# Shaping a minibinder for a TFIIB-type zinc ribbon protein

The starting design is a 71-residue minibinder made of two helices and a strand. Its target is a TFIIB-type zinc ribbon-containing protein from the Terrabacteria group, or possibly one domain of it.

Target sequence: MGNITLSFTVQGDSEGYVTFECPYCGSEFKLQAGEVQSDEEPVLELFCPYCGLAKEKSAFWSKDVRDKARALAENYMIEELNKAFGKMARSINRQKSIIKMTYKPLKKVYVKELKNADTAETEFQCTCCNRRVKALYCAGASKIFCPYCGVDL

Starting design: DDIAKAIIEEMRKNFKAQMKKLFNELIRLLKRSGSSDEEQRSVLRQFRKLLAEQDLAMPLAFGIEVTIVRN

Predicted complex (target, then binder):
């Protein structure tokens, strides 16, 4: 048995931004969909724009994205269990025996659609890579790092 | 990757719990059936074989592919 890919969509906000979450500090920021998922310049790692720590891109998926992935994985297992035990029950019931098995299928968990709302963050464009980030910013009090390059913005 | 590992670990835990529950339900059904010991052993062998096949068939890892669509 090999790997299974769980595929789903996340709708960006009106400007095409999607929320990401730092795995270290928990702070949220937004990236442009076309820039974070560029086939021409693949993004393998991200830096948190607030704390500057780096990790693989998938570690920055928001809690909502992670929860949806978990629900889909759970539903995959539920479907596989229901298929296997349904088949077993039918096999037992065909035999010459007084044993009869009725398998009640497990219920799938709810899977919600993911939508990003418009929010009021400050947009920055990196002078190094020209990619954009939206993050909370307080002029004179905070510094923002480029999530792609790690440089100061 | 770390998120995918966490999901597969949770899924394996839930699978084992679900299997224990189904096994206990099967034992209760067999005890009430009036069947012979041989018939009960045959059903239990089928169940144990199914468990072994499902454990081997369980994914070693999930890949997660997220597509962001523009509004």
């Amino acid at each position: 048995m090999g790997n299974i890919t769980l595929s789903f969509t996340v709708q960006g906000d009106s400007e095409g931004y999607v929320t990401f979450e730092c795995p270290y500090c928990g702070s949220e920021f937004k990236l442009q969909a076309g820039e974070v998922q560029s086939d021409e310049e693949p993004v393998l790692e991200l830096f948190c724009p607030y704390c500057g720590l780096a990790k693989e891109k998938s570690a920055f998926w928001s809690k909502d994205v992670r929860d949806k992935a978990r629900a889909l994985a759970e539903n995959y297992m539920i479907e596989e269990l229901n298929k296997a035990f349904g088949k077993m029950a039918r096999s037992i019931n065909r035999q010459k025996s007084i044993i009869k098995m009725t398998y009640k299928p497990l219920k799938k968990v709810y899977v919600k659609e993911l939508k990003n709302a418009d929010t009021a963050e400050t947009e920055f464009q990196c002078t190094c890579c020209n990619r954009r980030v939206k993050a909370l910013y307080c002029a004179g009090a905070s510094k923002i790092f480029c999530p792609y390059c790690g440089v100061d913005l | 990757d770390d998120i995918a590992k966490a999901i597969i670990e949770e899924m394996r835990k839930n699978f084992k719990a679900q299997m224990k529950k189904l096994f206990n339900e099967l034992i209760r059904l067999l005890k009430r059936s009036g069947s012979s010991d041989e018939e009960q052993r045959s059903v239990l062998r089928q169940f144990r074989k199914l468990l072994a096949e499902q454990d081997l068939a369980m994914p070693l890892a999930f890949g997660i592919e997220v597509t962001i669509v523009r509004n």

The binder's strand and the loop before it pair through backbone hydrogen bonds with target I4 to G12, while binder I68 rests against target V18, A33, Q37 and W61. The binder's helices follow a largely helical stretch of the target, covering A69, M77, L81, F85 and M88 and reaching I99 in the loop beyond.

All structures and binding effects here are computed, not measured. Each round changes the current lead, the best binder so far, beginning with the starting design.

## Round 1

What does E10A+L56E+A61P do?

Result: Predicted affinity is about the same, and the starting design remains the current lead. In the binder's first helix, A10 gives up a salt bridge to target R70, while E56 in the second finds no lasting partner. Proline at loop position 61, lacking an amide hydrogen, trades a backbone hydrogen bond with target I4 for packing against target L6 and Y76. Gains and losses may cancel.

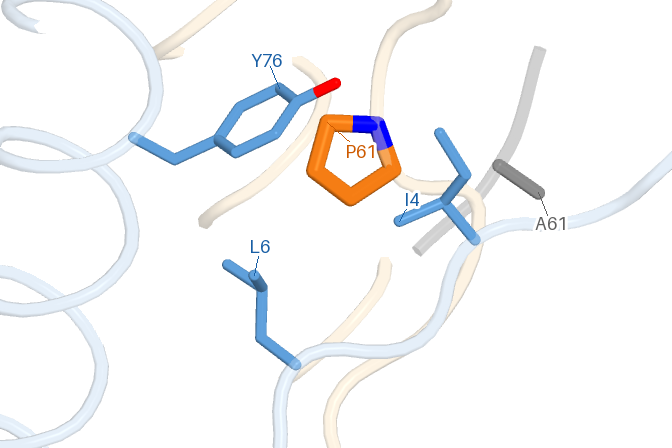
A61P beside target I4, L6 and Y76, with the old side chain gray, the new one orange and target residues blue. Dashes in these pictures mark polar contacts in a single prediction; the description keeps to bonds found in a majority of the models.

## Round 2

How does P59M+A61P+T67E+I68A fare?

Result: The variant is predicted to bind more weakly and is set aside. Its placement is uncertain, so only the old contacts offer clues. Binder loop residues P59 and A61 meet target I4, and strand residue T67 lies against target T9. Alanine at 68 removes most of a side chain that reaches target V18 and W61, one plausible cost among several.

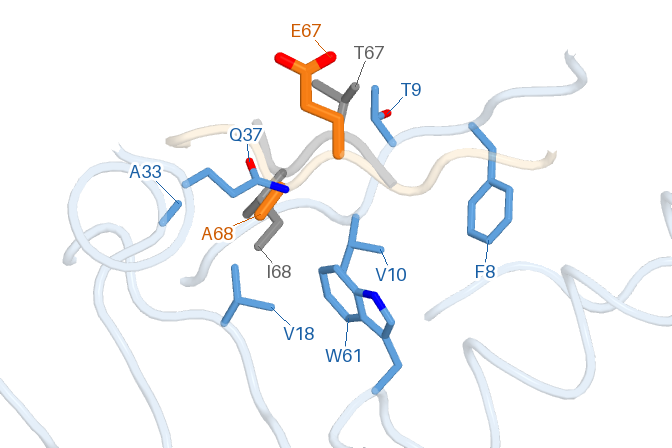
I68A and T67E with target T9, V18, A33, Q37 and W61.

## Round 3

What happens with I7V?

Result: Predicted affinity is lower. Binder I7, in the first helix, sits against target A69 and R70. Valine is similarly nonpolar and just one carbon smaller, yet this variant cannot be placed reliably. The contacts do not explain why.

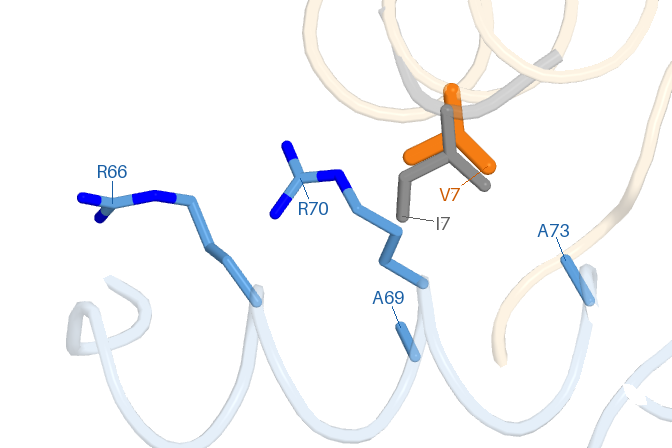
I7V near target R66, A69, R70 and A73.

## Round 4

How does I7Q+M19V+F62G affect binding?

Result: It is predicted to weaken binding, and no dependable complex emerges. In the current lead, I7 meets target A69 and R70, M19 meets target L81 and F85, and F62 lies among target I4, L6, A73 and Y76. Every change reduces nonpolar surface, and glycine may also loosen the start of the binder's strand.

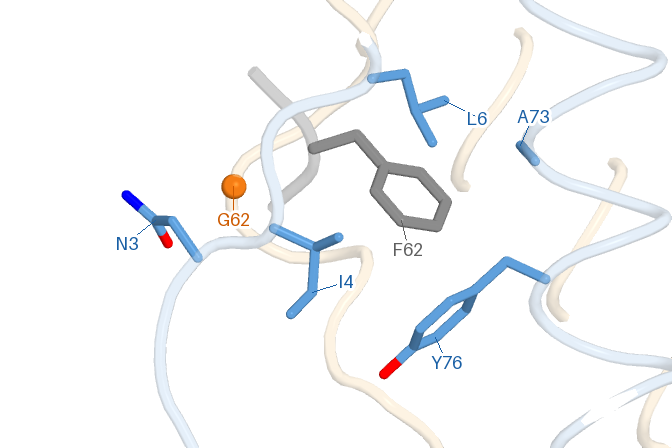
F62G with target I4, L6, A73 and Y76.

## Round 5

What follows from Q46Y?

Result: This design is expected to be a weaker binder. Q46, on the binder's second helix, only grazes target M88, S91, I92 and Q95. A rigid aromatic ring may fit poorly there, though the new arrangement is too uncertain to show a clash.

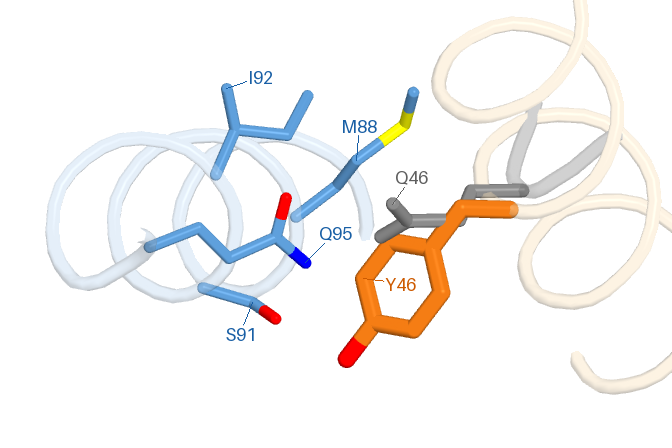
Q46Y beside target M88, S91, I92 and Q95.

## Round 6

What is the effect of M11W?

Result: Predicted affinity falls. The flexible methionine in the binder's first helix nestles against target A73 and M77. Tryptophan's fused rings may be too large for that space, but their position cannot be established.

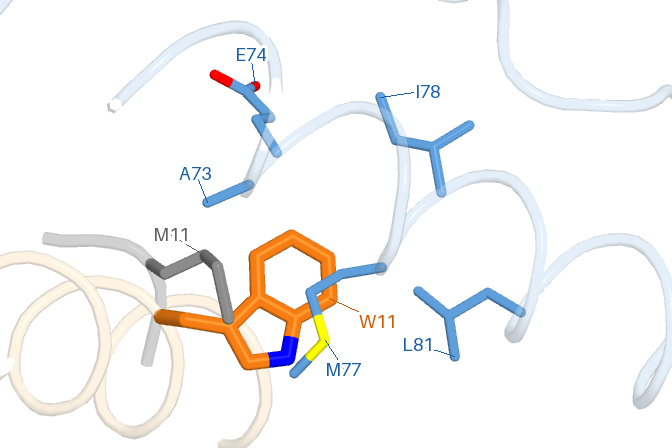
M11W near target A73, M77 and L81.

## Round 7

How does M58L compare?

Result: Predicted binding is essentially unchanged, so the current lead stays. Methionine and leucine at this binder loop position both contact target M77, suggesting that either medium-sized nonpolar side chain serves.

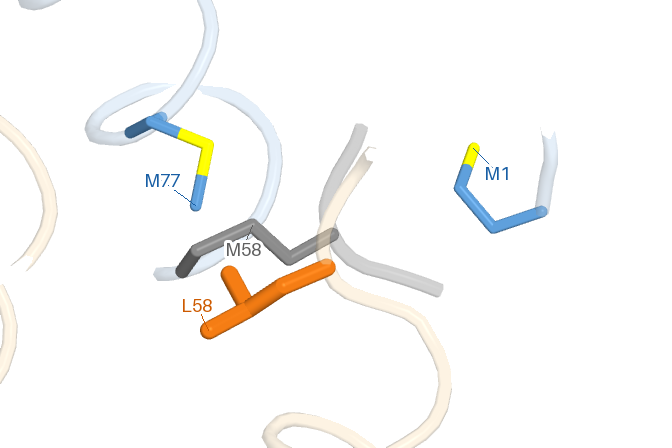
M58L with target M1 and M77.

## Round 8

What does E39F do?

Result: The design is predicted to bind more weakly, with no clear placement. E39, on the binder's second helix, skims the target loop from K96 to I99. Its negative charge may suit the surroundings of target K96, but such light contacts leave the cause open.

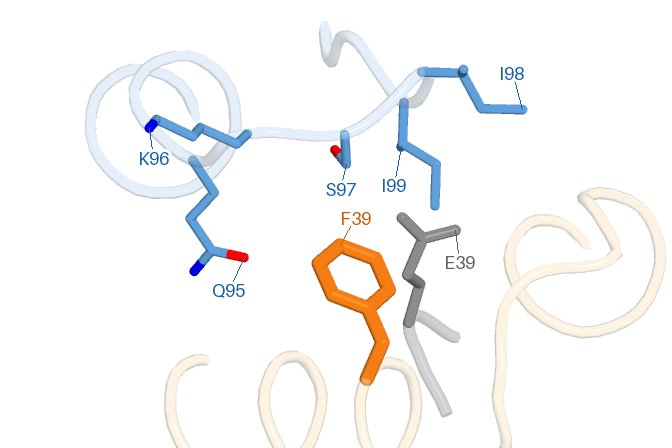
E39F beside target K96, S97, I98 and I99.

## Round 9

What happens with S35G+L50M+T67W?

Result: Predicted affinity is much higher, and this variant becomes the current lead. G35, between the binder's helices, eases away from target I98 and I99, while binder E39 now rests on target I99. M50 keeps leucine's partners, target A84, F85 and M88. W67 preserves the backbone pairing with target F8 and V10 and the contact with target T9. Elsewhere, target M77 gains binder N14 and loses binder M58.

Glycine may relax the turn, methionine may adapt better to the target helix, and tryptophan may cover more of the target strand. No single change can be credited.

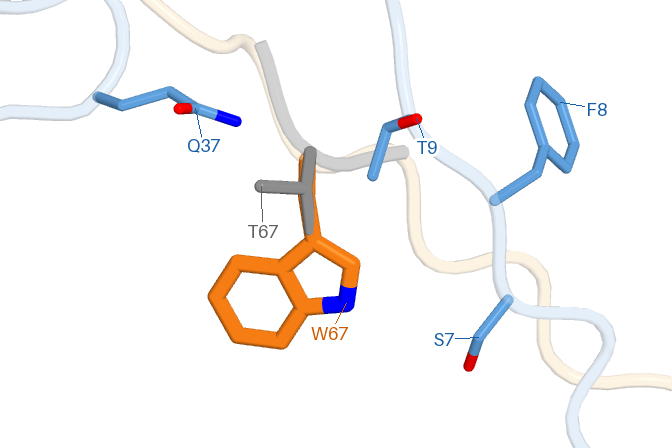
T67W with target S7, F8, T9 and Q37.

## Round 10

How does G35M+Q40K+Q46E+L60V fare?

Result: It is expected to be a much weaker binder, and its position is unresolved. In the current lead, G35 and Q40 lie at the fringe of target I99, Q46 hydrogen-bonds to target S91 and Q95, and L60 engages target M1 and G2. Glutamate cannot donate hydrogen bonds as glutamine does, and replacing glycine may strain the turn.

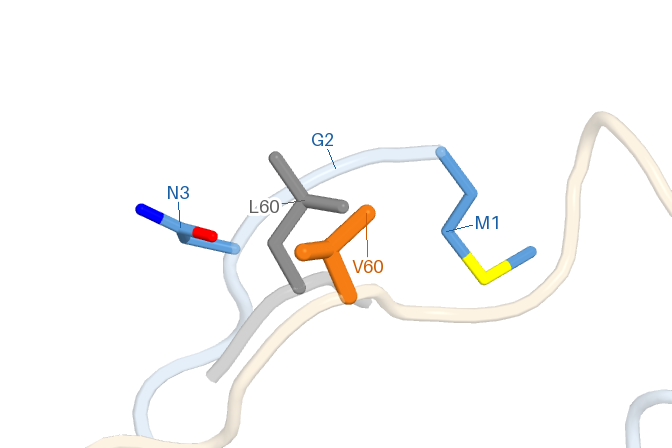
L60V beside target M1, G2 and N3.

## Round 11

What is the effect of M11F?

Result: The variant is predicted to bind more tightly and takes over as the current lead. Binder F11 keeps the contact with target M77 and adds target Y76. Binder I3 also gains target A59, while binder L60 stops packing against target M1. Taken with round 6, this suggests room for a single aromatic ring but perhaps not tryptophan, although the two are tested in different backgrounds.

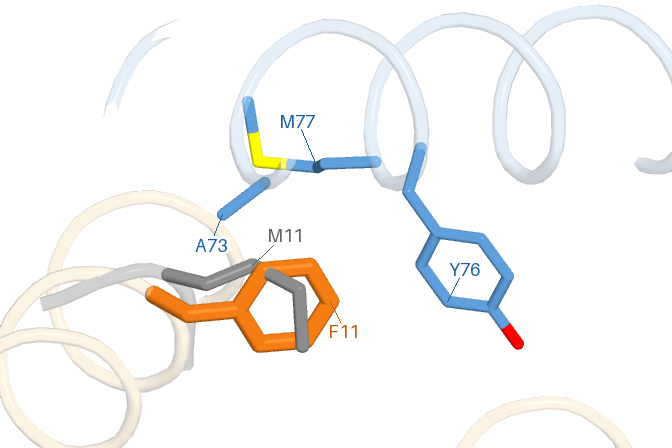
M11F with target A73, Y76 and M77.

## Round 12

What follows from G35M+A61Q+N71D?

Result: Predicted affinity is far lower, and the complex is poorly defined. Before the changes, binder A61 bonds to the backbone of target I4, while G35 and terminal N71 only brush target loops. Aspartate at 71 could repel target D13. G35M also appears in round 10, making it a suspect, though neither round isolates it.

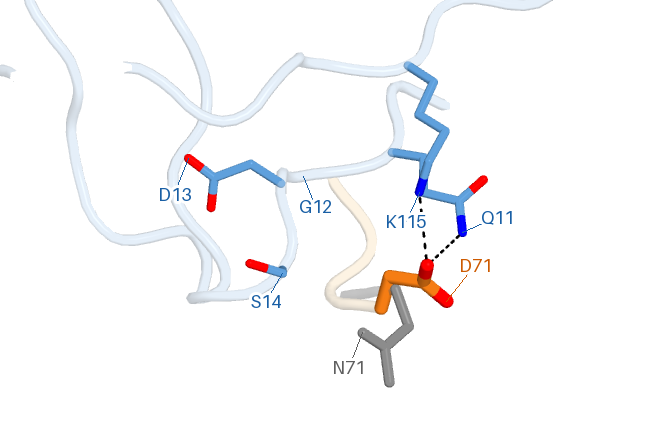
N71D near target Q11, G12, D13 and S14.

## Round 13

How does M19F+L26G+M58S+I68F affect binding?

Result: It is predicted to weaken binding greatly, leaving no trustworthy new contacts. Binder M19 touches target F85 and binder I68 fits among target V18, A33, Q37 and W61, so phenylalanine could crowd either site. Binder L26 and M58 make little contact, but glycine at 26 may destabilize the first helix.

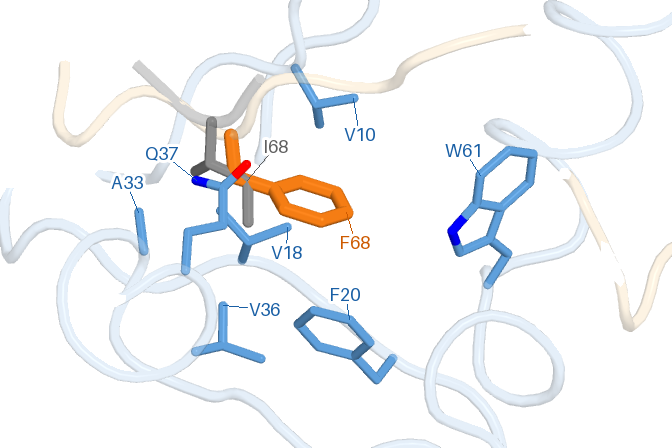
I68F among target V18, A33, Q37 and W61.

## Round 14

What does A61P do alone?

Result: The design is predicted to bind much more weakly and has no settled placement. Proline restricts the binder loop and may disrupt its backbone hydrogen bond with target I4. The same change is tolerated in round 1, so its cost apparently depends on the surrounding sequence.

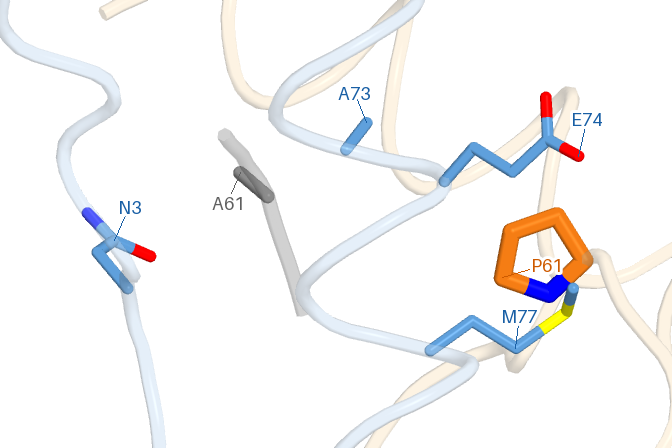
A61P with target N3, A73, E74 and M77.

## Round 15

How does L22M compare?

Result: Predicted affinity is higher, and M22 joins the current lead. This first-helix position contacts target F85 and Y103 before and after, while a hydrogen bond appears elsewhere between binder S42 and target Q95. Unbranched methionine may settle more comfortably against the aromatic rings.

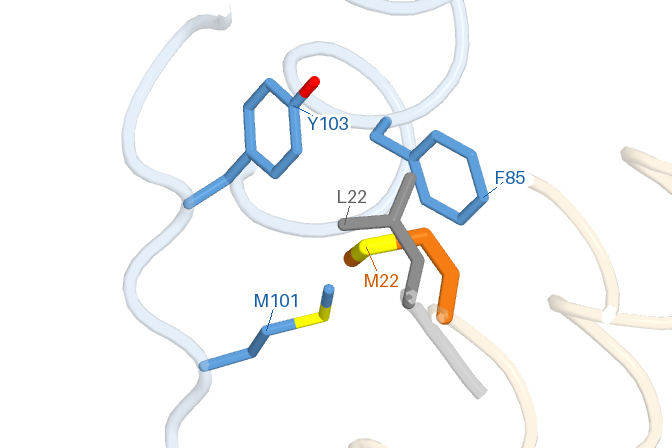
L22M beside target F85, M101 and Y103.

## Round 16

What happens with V43I+Q46H+A57W+M58V?

Result: A much weaker binder is expected, with uncertain geometry. On the binder's second helix, V43 fits against target I92 and I99, and Q46 hydrogen-bonds to target S91 and Q95. Isoleucine may crowd the first site and histidine may miss those bonds. Binder A57 and M58 lie lightly against target M1, where tryptophan adds considerable bulk.

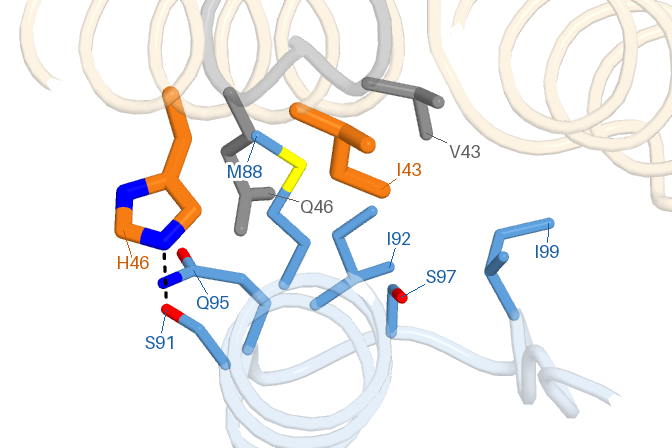
Q46H and V43I with target S91, I92, Q95 and I99.

## Round 17

What is the effect of S33A+E39K+Q40N+N71Q?

Result: Predicted affinity drops sharply, and the variant cannot be positioned with confidence. Binder S33, Q40 and N71 are peripheral, but E39 hydrogen-bonds to target S97 and the backbone of target I98. Lysine's side chain cannot accept such bonds, making the charge reversal a plausible contributor.

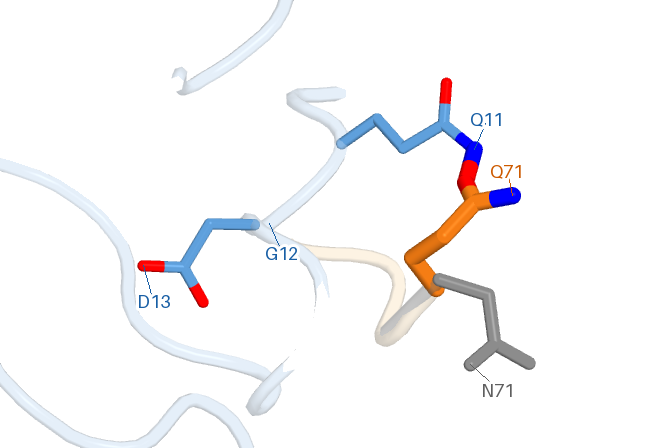
N71Q beside target Q11, G12 and D13.

## Round 18

How does I7Y+F11R+M22F+W67D fare?

Result: Binding is predicted to be far weaker, with no reliable structure to inspect. Arginine puts a charge where binder F11 meets target Y76 and M77. Rings at binder 7 and 22 may crowd target A69 and F85, respectively. Aspartate, a poor strand former, may undermine the pairing of binder 67 with target F8 and V10.

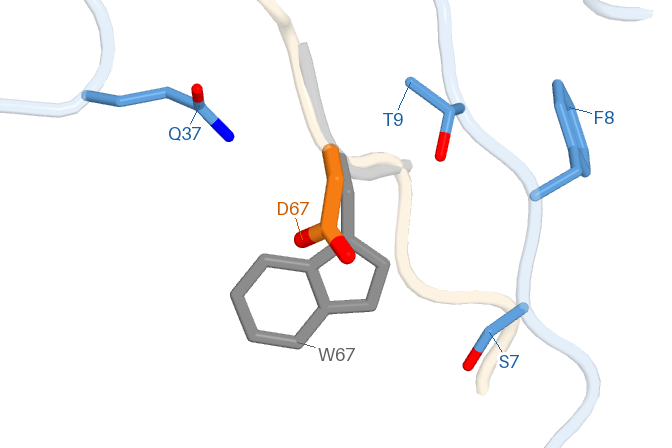
W67D with target S7, F8, T9 and Q37.

## Round 19

What follows from D2A+I7V+E10A+Q18E?

Result: These first-helix changes are predicted to strengthen binding and enter the current lead. Salt bridges to target K55 and R70 disappear, but binder A2 rests on target A59 and forms backbone hydrogen bonds to target E56 and S58. V7 retains target A69 and R70, and E18 retains target L81.

Binder I3 gains target W61, V65 and A69, suggesting that the helix tip seats more closely, although binder L60 and V66 lose packing on target G2 and V10. I7V alone lowers predicted affinity in round 3, so context may matter, or its companions may outweigh it.

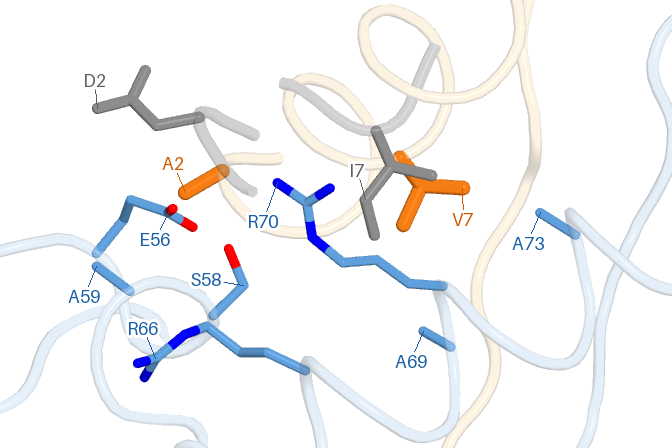
I7V and D2A with target E56, S58, A59, A69 and R70.

## The final design

The best design overall comes from round 19 and is predicted to bind much more tightly than the start. It carries D2A+I7V+E10A+M11F+Q18E+L22M+S35G+L50M+T67W.

Final sequence: DAIAKAVIEAFRKNFKAEMKKMFNELIRLLKRSGGSDEEQRSVLRQFRKMLAEQDLAMPLAFGIEVWIVRN

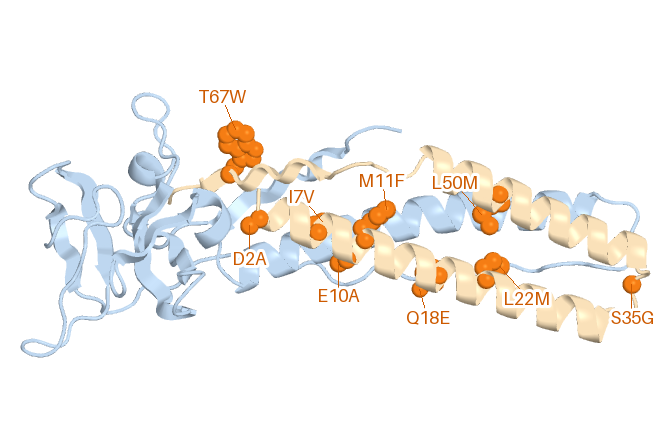
The final complex, with the target pale blue, the binder pale orange and side chains that differ from the start as orange spheres.

## What this target wants from a binder

The predictions favor a binder whose backbone from 60 to 69 pairs with the target's N-terminal segment. Alanine suits position 61, aromatic F62 covers target I4, L6 and Y76, and branched I68 sits against target V18 and W61.

Along the binder's helices, they favor carefully sized nonpolar side chains: I3 near target W61, F11 and F15 against target M77, and methionines at 19, 22 and 50 around target F85. F11 and M22 are supported by single changes, whereas A2, G35, M50 and W67 are supported only within groups. At the polar edge, binder E39 and Q46 supply hydrogen bonds to target I98 and S91, while the starting salt bridges appear dispensable.

The predictions disfavor tryptophan at 11, phenylalanine at 39, tyrosine at 46 and, depending on context, proline at 61. With less certainty, they also argue against charge at 11, methionine at 35, acidic residues at 67, resizing I68, and glycine within the first helix or in place of F62.